# Fitting a helical minibinder to a MerR-family regulator

The starting design was a 92-residue, three-helix minibinder set against a MerR-family DNA-binding transcriptional regulator from Bacillales, whose sequence here may cover only one domain.

Target sequence: MYTIQQASLLVEIPASSIRYYEKIDLITSIKRNTQNHRIFDDQDIELLKLIKCFRNLGMSIEDIRENISTLNLEQEEINTQAILVQHKEKLEEQIEVLNSYIHEIDGKIVTKIADYL

Starting binder sequence: HSESEEEKEARKKAKIAELAAKIVAIDKELEVVGKELVAVIKSGGPGAEEKAAELEKELYQLQDEFSSVLDQADPEEVTEEEVLKEAMRLLQ

The predicted pose of the binder on its target:
Amino acid sequence: MYTIQQASLLVEIPASSIRYYEKIDLITSIKRNTQNHRIFDDQDIELLKLIKCFRNLGMSIEDIRENISTLNLEQEEINTQAILVQHKEKLEEQIEVLNSYIHEIDGKIVTKIADYL
Amino acid sequence: HSESEEEKEARKKAKIAELAAKIVAIDKELEVVGKELVAVIKSGGPGAEEKAAELEKELYQLQDEFSSVLDQADPEEVTEEEVLKEAMRLLQ
Repeated sequence: MYTIQQASLLVEIPASSIRYYEKIDLITSIKRNTQNHRIFDDQDIELLKLIKCFRNLGMSIEDIRENISTLNLEQEEINTQAILVQHKEKLEEQIEVLNSYIHEIDGKIVTKIADYL
Repeated sequence: HSESEEEKEARKKAKIAELAAKIVAIDKELEVVGKELVAVIKSGGPGAEEKAAELEKELYQLQDEFSSVLDQADPEEVTEEEVLKEAMRLLQ
């Protein structure tokens, strides 16, 4: 069992971010002790680690929330793989768009089309 | 009261930024104190028990301060969710 501070240090997520995740129901069913302090179990810690992993890969909170709402913990490895493949595809699409912007900018530099630049 | 919608939004944004900055400062202090506590426990040197107890008290005081800042978020139009969201953005 972990306090919010112990959880925060263990998973390297700021306490305010953990509170935010609870406020928006990204994490749920967090227990409280008799003094009304949040108590995290090992399953809660594993979920926080998963959330951090997805955030570090550039997933939005909204995307993580949608994917976690369908996550089954006994089968999370299967769902996690599909989530990562889908996110990889989104990142590849973003790279293509950014490359097209770079090509457009190169063209404008060569032709000097924008006098107001 | 004749405040424009633009003036209301600017005041709300300023209040969110103010409270979020306080939350960010507390988060950073919690991290520093928490890491120091772990180091003291791990080292186990002379006076480690007394130092650890002092650091644990400081962590609880920072948590109380954190909650106190969030209580300021409720004057009609600023929510805890908005403050925490902004704090998270600033910490990234």

Every structure and binding outcome described here came from computation rather than experiment.

Binder helix 3 lay along the target helix bearing S16, R19 and Y20. Its L84 packed on those residues, its M88 sat among target S17, Y20, Y21 and I61, and its E80 formed a salt bridge with target K23. From helix 2, Q63 and F66 met target R19, while Y60 rested on target H37. From helix 1, D27 hydrogen-bonded to target S16 and L30 touched target Q5.

Each variant was made from, and compared with, the best design so far, called the template. Changes always refer to binder residues.

## The surface around target S16 and Y20

In the computational screen, D27G with A87F was predicted to weaken binding greatly, and the starting design remained the template. D27 had hydrogen-bonded to both the side chain and backbone of target S16, which A87 in helix 3 only grazed. The variant could not be placed reliably on the target. Glycine removes the carboxylate and tends to loosen helices, while phenylalanine may have crowded S16, so either change could have been responsible.

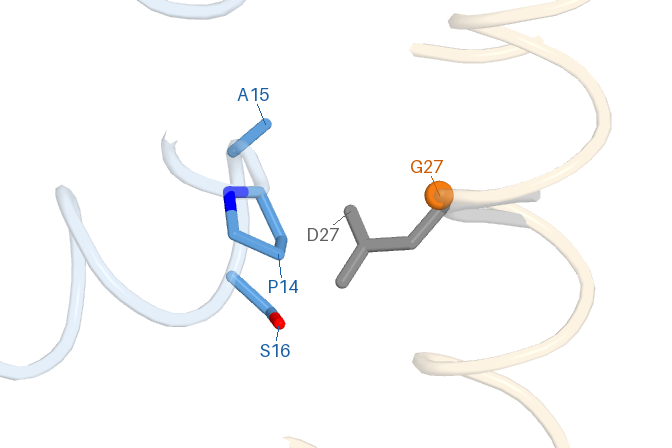
D27G near target P14, A15 and S16, with the variant laid onto the earlier pose and, as in all close-ups, the old side chain gray, the new one orange and target residues blue. Only one of the repeated predictions is pictured each time, with dashes for its possible hydrogen bonds; some don't hold up in repeat predictions, and the text doesn't count them.

The next variant, L59A with M88F, seemed to help predicted binding and became the template. In helix 2, L59 had hardly reached target Q5, yet the smaller alanine packed on it, perhaps by allowing a closer approach. F88 kept methionine's contacts with target S17, Y20, Y21 and I61, a largely aromatic and hydrophobic site that plausibly suits a ring. Binder E81 lost its packing on Y20. Neither change was tested alone, so the gain belonged to the pair.

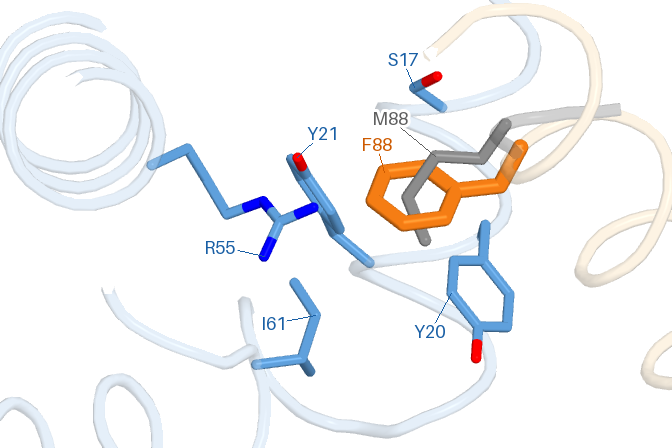
M88F among target S17, Y20, Y21, R55 and I61.

With Y60N and K85R, the modelled association improved, and both were carried forward. N60 gave up tyrosine's packing on target H37 and had no steady partner. In helix 3, R85 packed on target Y20 as lysine had, and elsewhere binder L30 gained a backbone hydrogen bond to target Q5. Removing the bulky tyrosine may have let the binder settle differently, but these contacts did not reveal which change mattered.

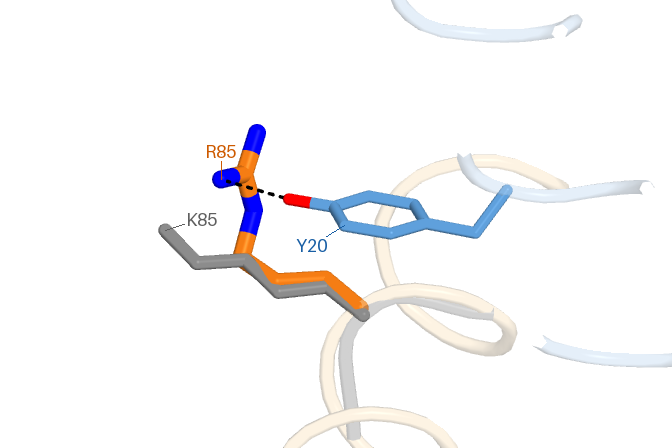
K85R beside target Y20.

In the L84V variant, predicted recognition of the target was far poorer, so leucine stayed. In this template L84 packed on target R19 and Y20, whereas valine reached only Y20. Valine is shorter, and its branching near the backbone is less comfortable in a helix. This single change suggested that the middle of helix 3 needed leucine's reach and shape.

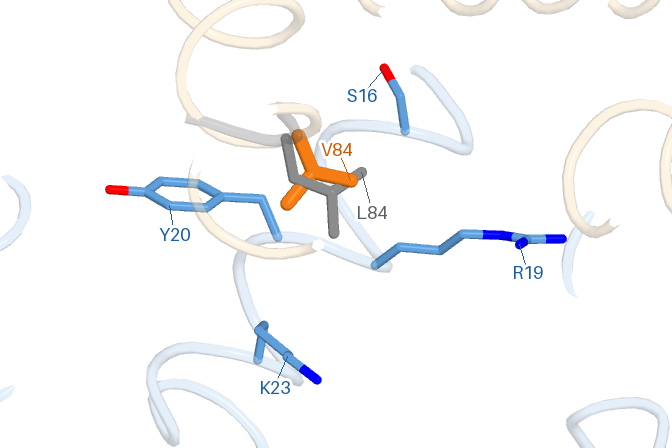
L84V with target S16, R19, Y20 and K23.

## Helix 2 against target R19

The F66M variant was predicted to be a better binder than the template, and replaced it. Methionine packed on target S16 and R19 just as phenylalanine had, while binder L30 lost its packing on target Q5. The contacts alone did not explain the gain, though a flexible chain may fit against serine and the stem of arginine more easily than a rigid ring.

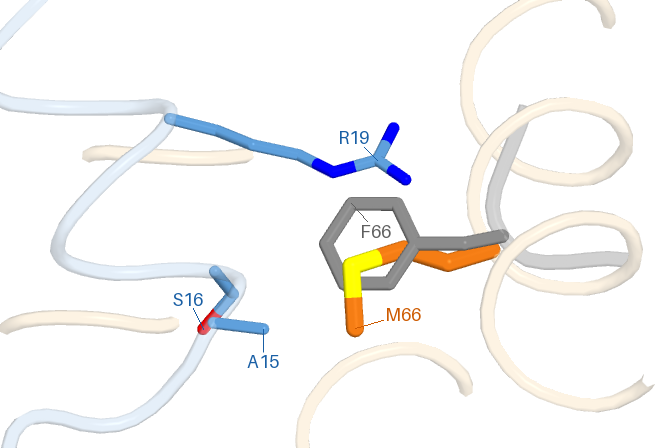
F66M against target A15, S16 and R19.

Q63D was predicted to leave binding about unchanged and was not kept. By now Q63 packed on target I4 and hydrogen-bonded to target Q5 and R19. Aspartate retained the I4 contact and a backbone hydrogen bond with R19, but traded the other hydrogen bonds for a salt bridge to R19. Binder L30 and L70 gained packing on target Q5 and R19 respectively, while F88 lost a contact with target R55. The charge pair apparently just offset what was given up.

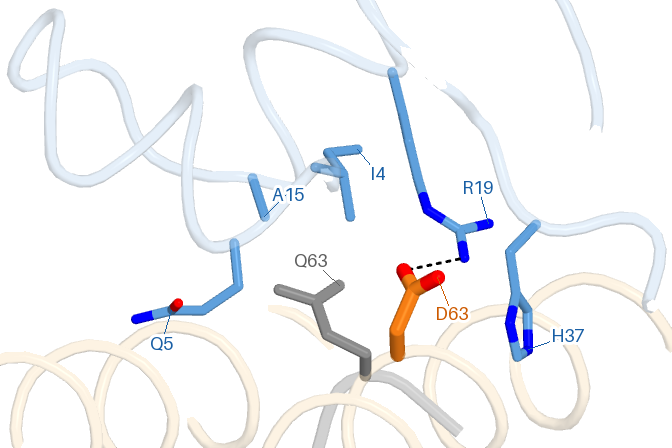
Q63D with target I4, Q5, A15, R19 and H37.

Combining K22Q with M66F seemed to hurt predicted binding, and the template stood. Position 22 in helix 1 had no lasting target contact with either side chain. The restored F66 added target A15 to its packing on S16 and R19, but binder Q63 lost its backbone hydrogen bond with R19, and F88 left target R55. K22Q could not be excluded as a cause, but the result agreed with the earlier preference for methionine.

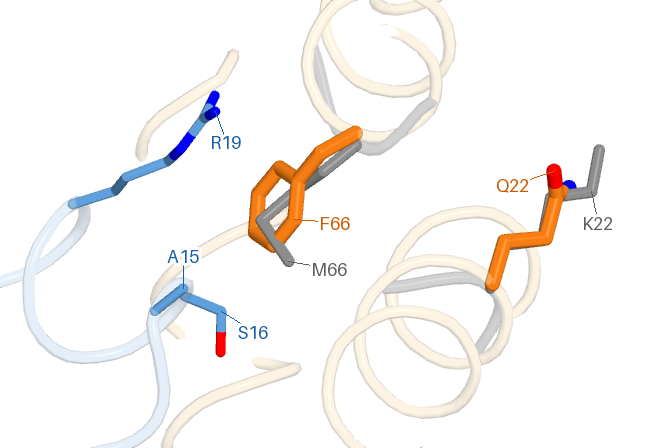
The M66F and K22Q variant near target A15, S16 and R19.

## Position 85 over target Y20

With K57A and R85K, the modelled association held, and neither change was adopted. Position 57 in helix 2 did not engage the target steadily before or after. Lysine at 85 packed on target Y20 as arginine had; both offer a long hydrocarbon stem that can lie against a ring.

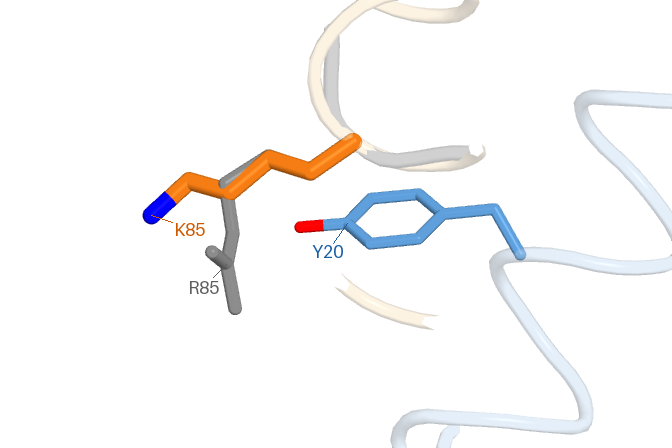
R85K, from the variant with K57A, beside target Y20.

In the variant pairing E6A with R85K, predicted recognition was intact, leaving the template in place. Position 6, early in helix 1, had no regular target partner as glutamate or alanine. K85 again preserved the packing on target Y20.

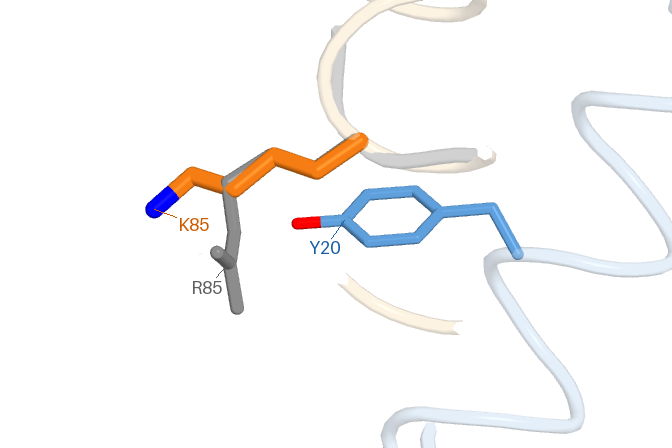
R85K, from the variant with E6A, beside target Y20.

The variant with R85K alone was computed to be about as good a binder as the template, which kept arginine. Packing on target Y20 persisted. This suggested that K57A and E6A had each been nearly neutral. It also pointed to Y60N as the likelier source of the earlier gain with K85R, although the template had since acquired M66.

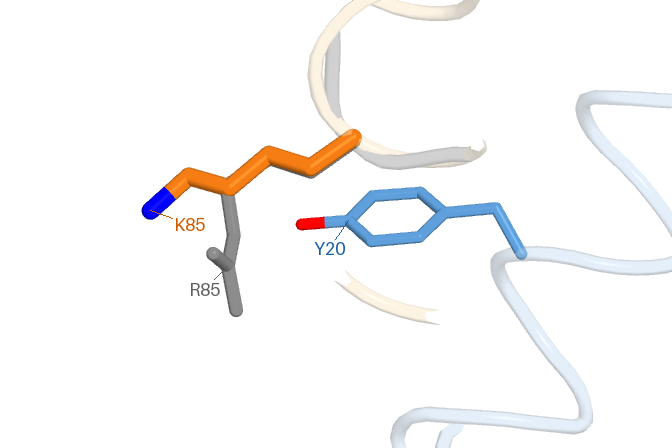
R85K alone beside target Y20.

## The patch around target Q5 and R19

In the screen, Q63D with E82D was predicted to leave binding much the same, and was set aside. D63 again formed a salt bridge with target R19 and gave up the hydrogen bond to target Q5. Position 82 in helix 3 stayed out of steady contact. Binder L30 packed on Q5, and N60 and D64 on target H37, without any net benefit.

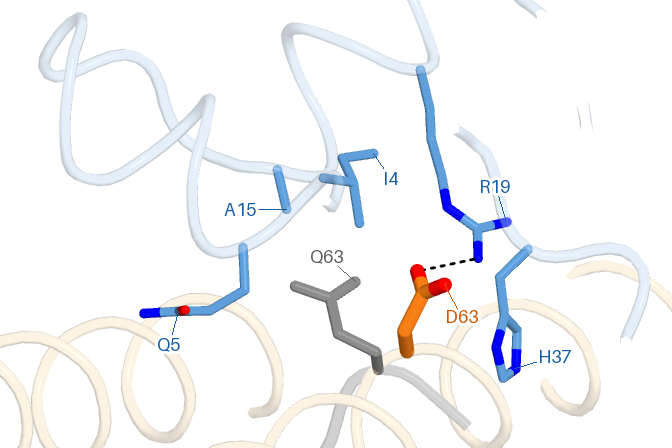
Q63D, from the variant with E82D, with target I4, Q5, A15, R19 and H37.

G34S, in helix 1, appeared neutral for predicted binding and was not retained. Glycine had only brushed target Q5 and L9. Serine hydrogen-bonded to Q5, and binder L30 gained packing there too. A new hydrogen bond can bring little when both partners must give up bonds to water, which may have been the case here.

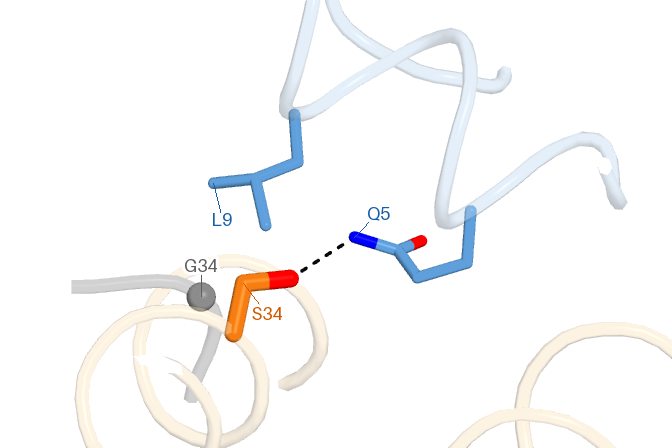
G34S near target Q5 and L9.

With Q63D and L91N, the modelled association was about as before, so the template remained. D63 made its familiar salt bridge with target R19, accompanied by the same added contacts of binder L30, N60 and D64. At the end of helix 3, asparagine kept leucine's packing on target P14 and added a hydrogen bond to target S16. This edge position apparently tolerated a polar side chain.

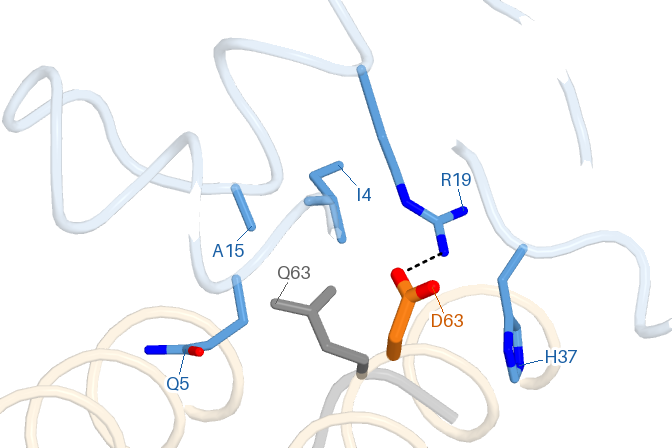
Q63D, from the variant with L91N, with target I4, Q5, A15, R19 and H37.

In the Q63W variant, predicted recognition was poorer, and glutamine stayed. Tryptophan packed on target I4, A15, R19 and R38 but made none of glutamine's hydrogen bonds. Its neighbors shifted as well: binder M66 lost target R19, L84 exchanged target S16 for K23, and L70 and E80 gained R19, the latter through a salt bridge. Broader packing seemed a poor substitute for a compact polar partner to R19.

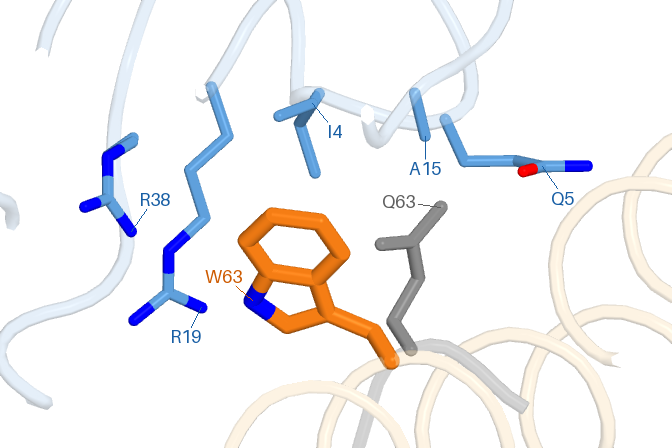
Q63W against target I4, Q5, A15, R19 and R38.

The variant combining Q63D and R85K was predicted to bind about as well as the template and did not replace it. D63 paired with target R19, and K85 lay on target Y20. Binder N60 and L70 picked up target H37 and R19 respectively, while F88 lost target R55. Changes that had been neutral separately stayed neutral together.

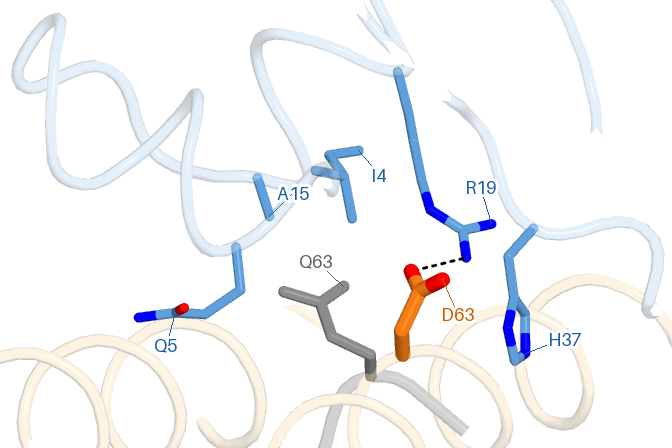
Q63D, from the variant with R85K, with target I4, Q5, A15, R19 and H37.

## The contact faces of helices 3 and 1

L84F with R85N was predicted to weaken binding greatly and was discarded. L84 had packed on target S16, R19 and Y20, and R85 on Y20, but the variant had no dependable bound structure. Phenylalanine may have been too bulky where valine had seemed too short. Asparagine also lacks arginine's long stem, so the loss could not be assigned to position 84 alone.

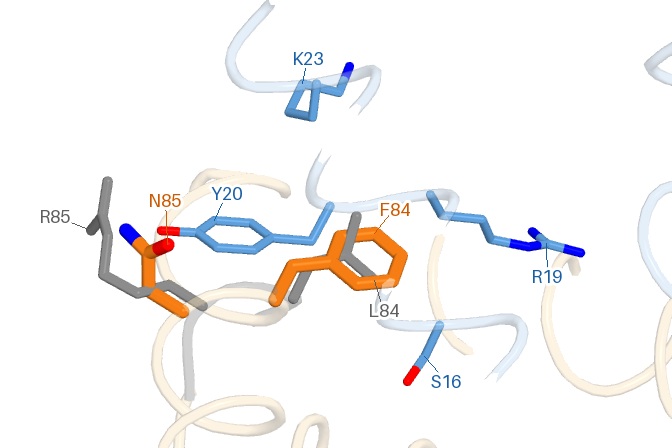
L84F and R85N, laid onto the earlier pose, with target S16, R19, Y20 and K23.

V38A with E81L seemed to hurt predicted binding severely, and neither was carried forward. V38 in helix 1 had packed on target L9, and E81 in helix 3 on target K23 and I24. How this variant would sit remained uncertain. Alanine could have weakened a hydrophobic contact, while leucine removed a negative charge near K23; either or both may have mattered.

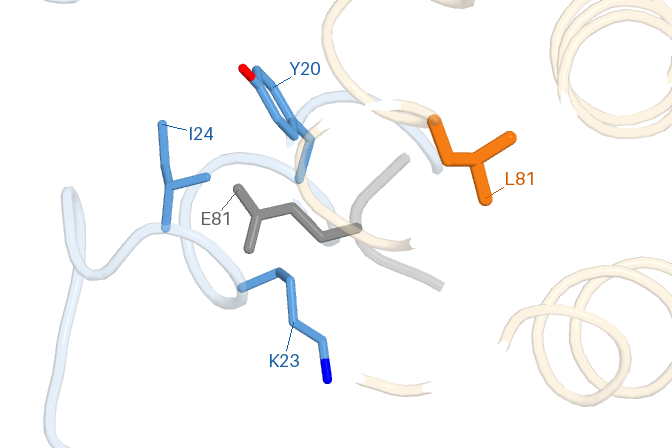
E81L, with its variant laid onto the earlier pose, near target Y20, K23 and I24.

With L30M, the modelled association held, and leucine was kept. Both side chains made only glancing contact with target Q5 and A15 from helix 1. Binder Q63 lost a hydrogen bond to target R19 and F88 lost target R55, with no clear overall cost. One hydrophobic chain seemed to serve as well as the other.

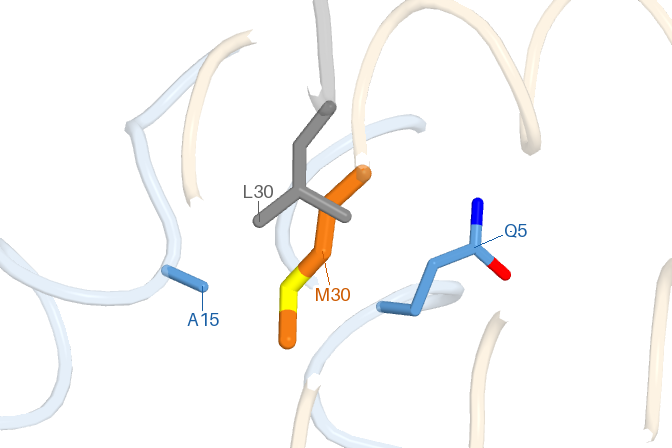
L30M near target Q5 and A15.

In the variant with L30Q and R85M, predicted recognition was intact, and the template was unchanged. Q30 packed on target Q5 where leucine had only skimmed it, and binder N60 gained a hydrogen bond to Q5. M85 still packed on target Y20, suggesting that a long side chain mattered more there than a positive charge.

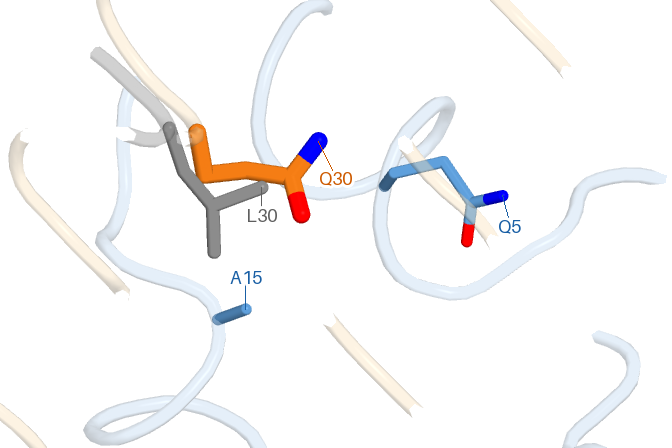
L30Q near target Q5 and A15.

## The interface as a whole

The best design overall carried L59A, Y60N, F66M, K85R and M88F. It was predicted to bind far better than the starting design, with a confidently modelled interface.

Final binder sequence: HSESEEEKEARKKAKIAELAAKIVAIDKELEVVGKELVAVIKSGGPGAEEKAAELEKEANQLQDEMSSVLDQADPEEVTEEEVLREAFRLLQ

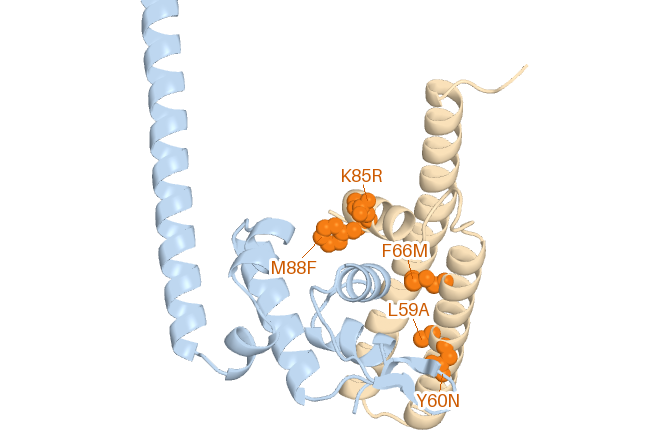
The final complex, with the target pale blue, the binder pale orange and side chains that differ from the start as orange spheres.

The predictions favored a binder that covers the target helix from S16 to I24 with well-fitted side chains. The clearest preferences were leucine at binder 84, against target S16, R19 and Y20, and methionine over phenylalanine at 66. Position 63 suited a compact polar partner for target R19, either glutamine or aspartate. Position 85 accepted arginine, lysine or methionine on target Y20.

Phenylalanine at 88, among target Y20, Y21 and I61, was favored together with alanine at 59 near target Q5. Asparagine in place of tyrosine at 60 probably helped too. Binder D27 at target S16, V38 at target L9 and E81 at target K23 looked worth preserving, as did the small A87, though each was changed only in a pair. Positions 30, 34 and 91 tolerated the substitutions tried, but their extra contacts brought no predicted gain.

The predictions argued against shortening L84 to valine and against tryptophan at 63, and less directly against phenylalanine at 84 or 87. They favored side chains that fit the space and kept the polar partners of target S16 and R19 over ones that merely touched more of the target.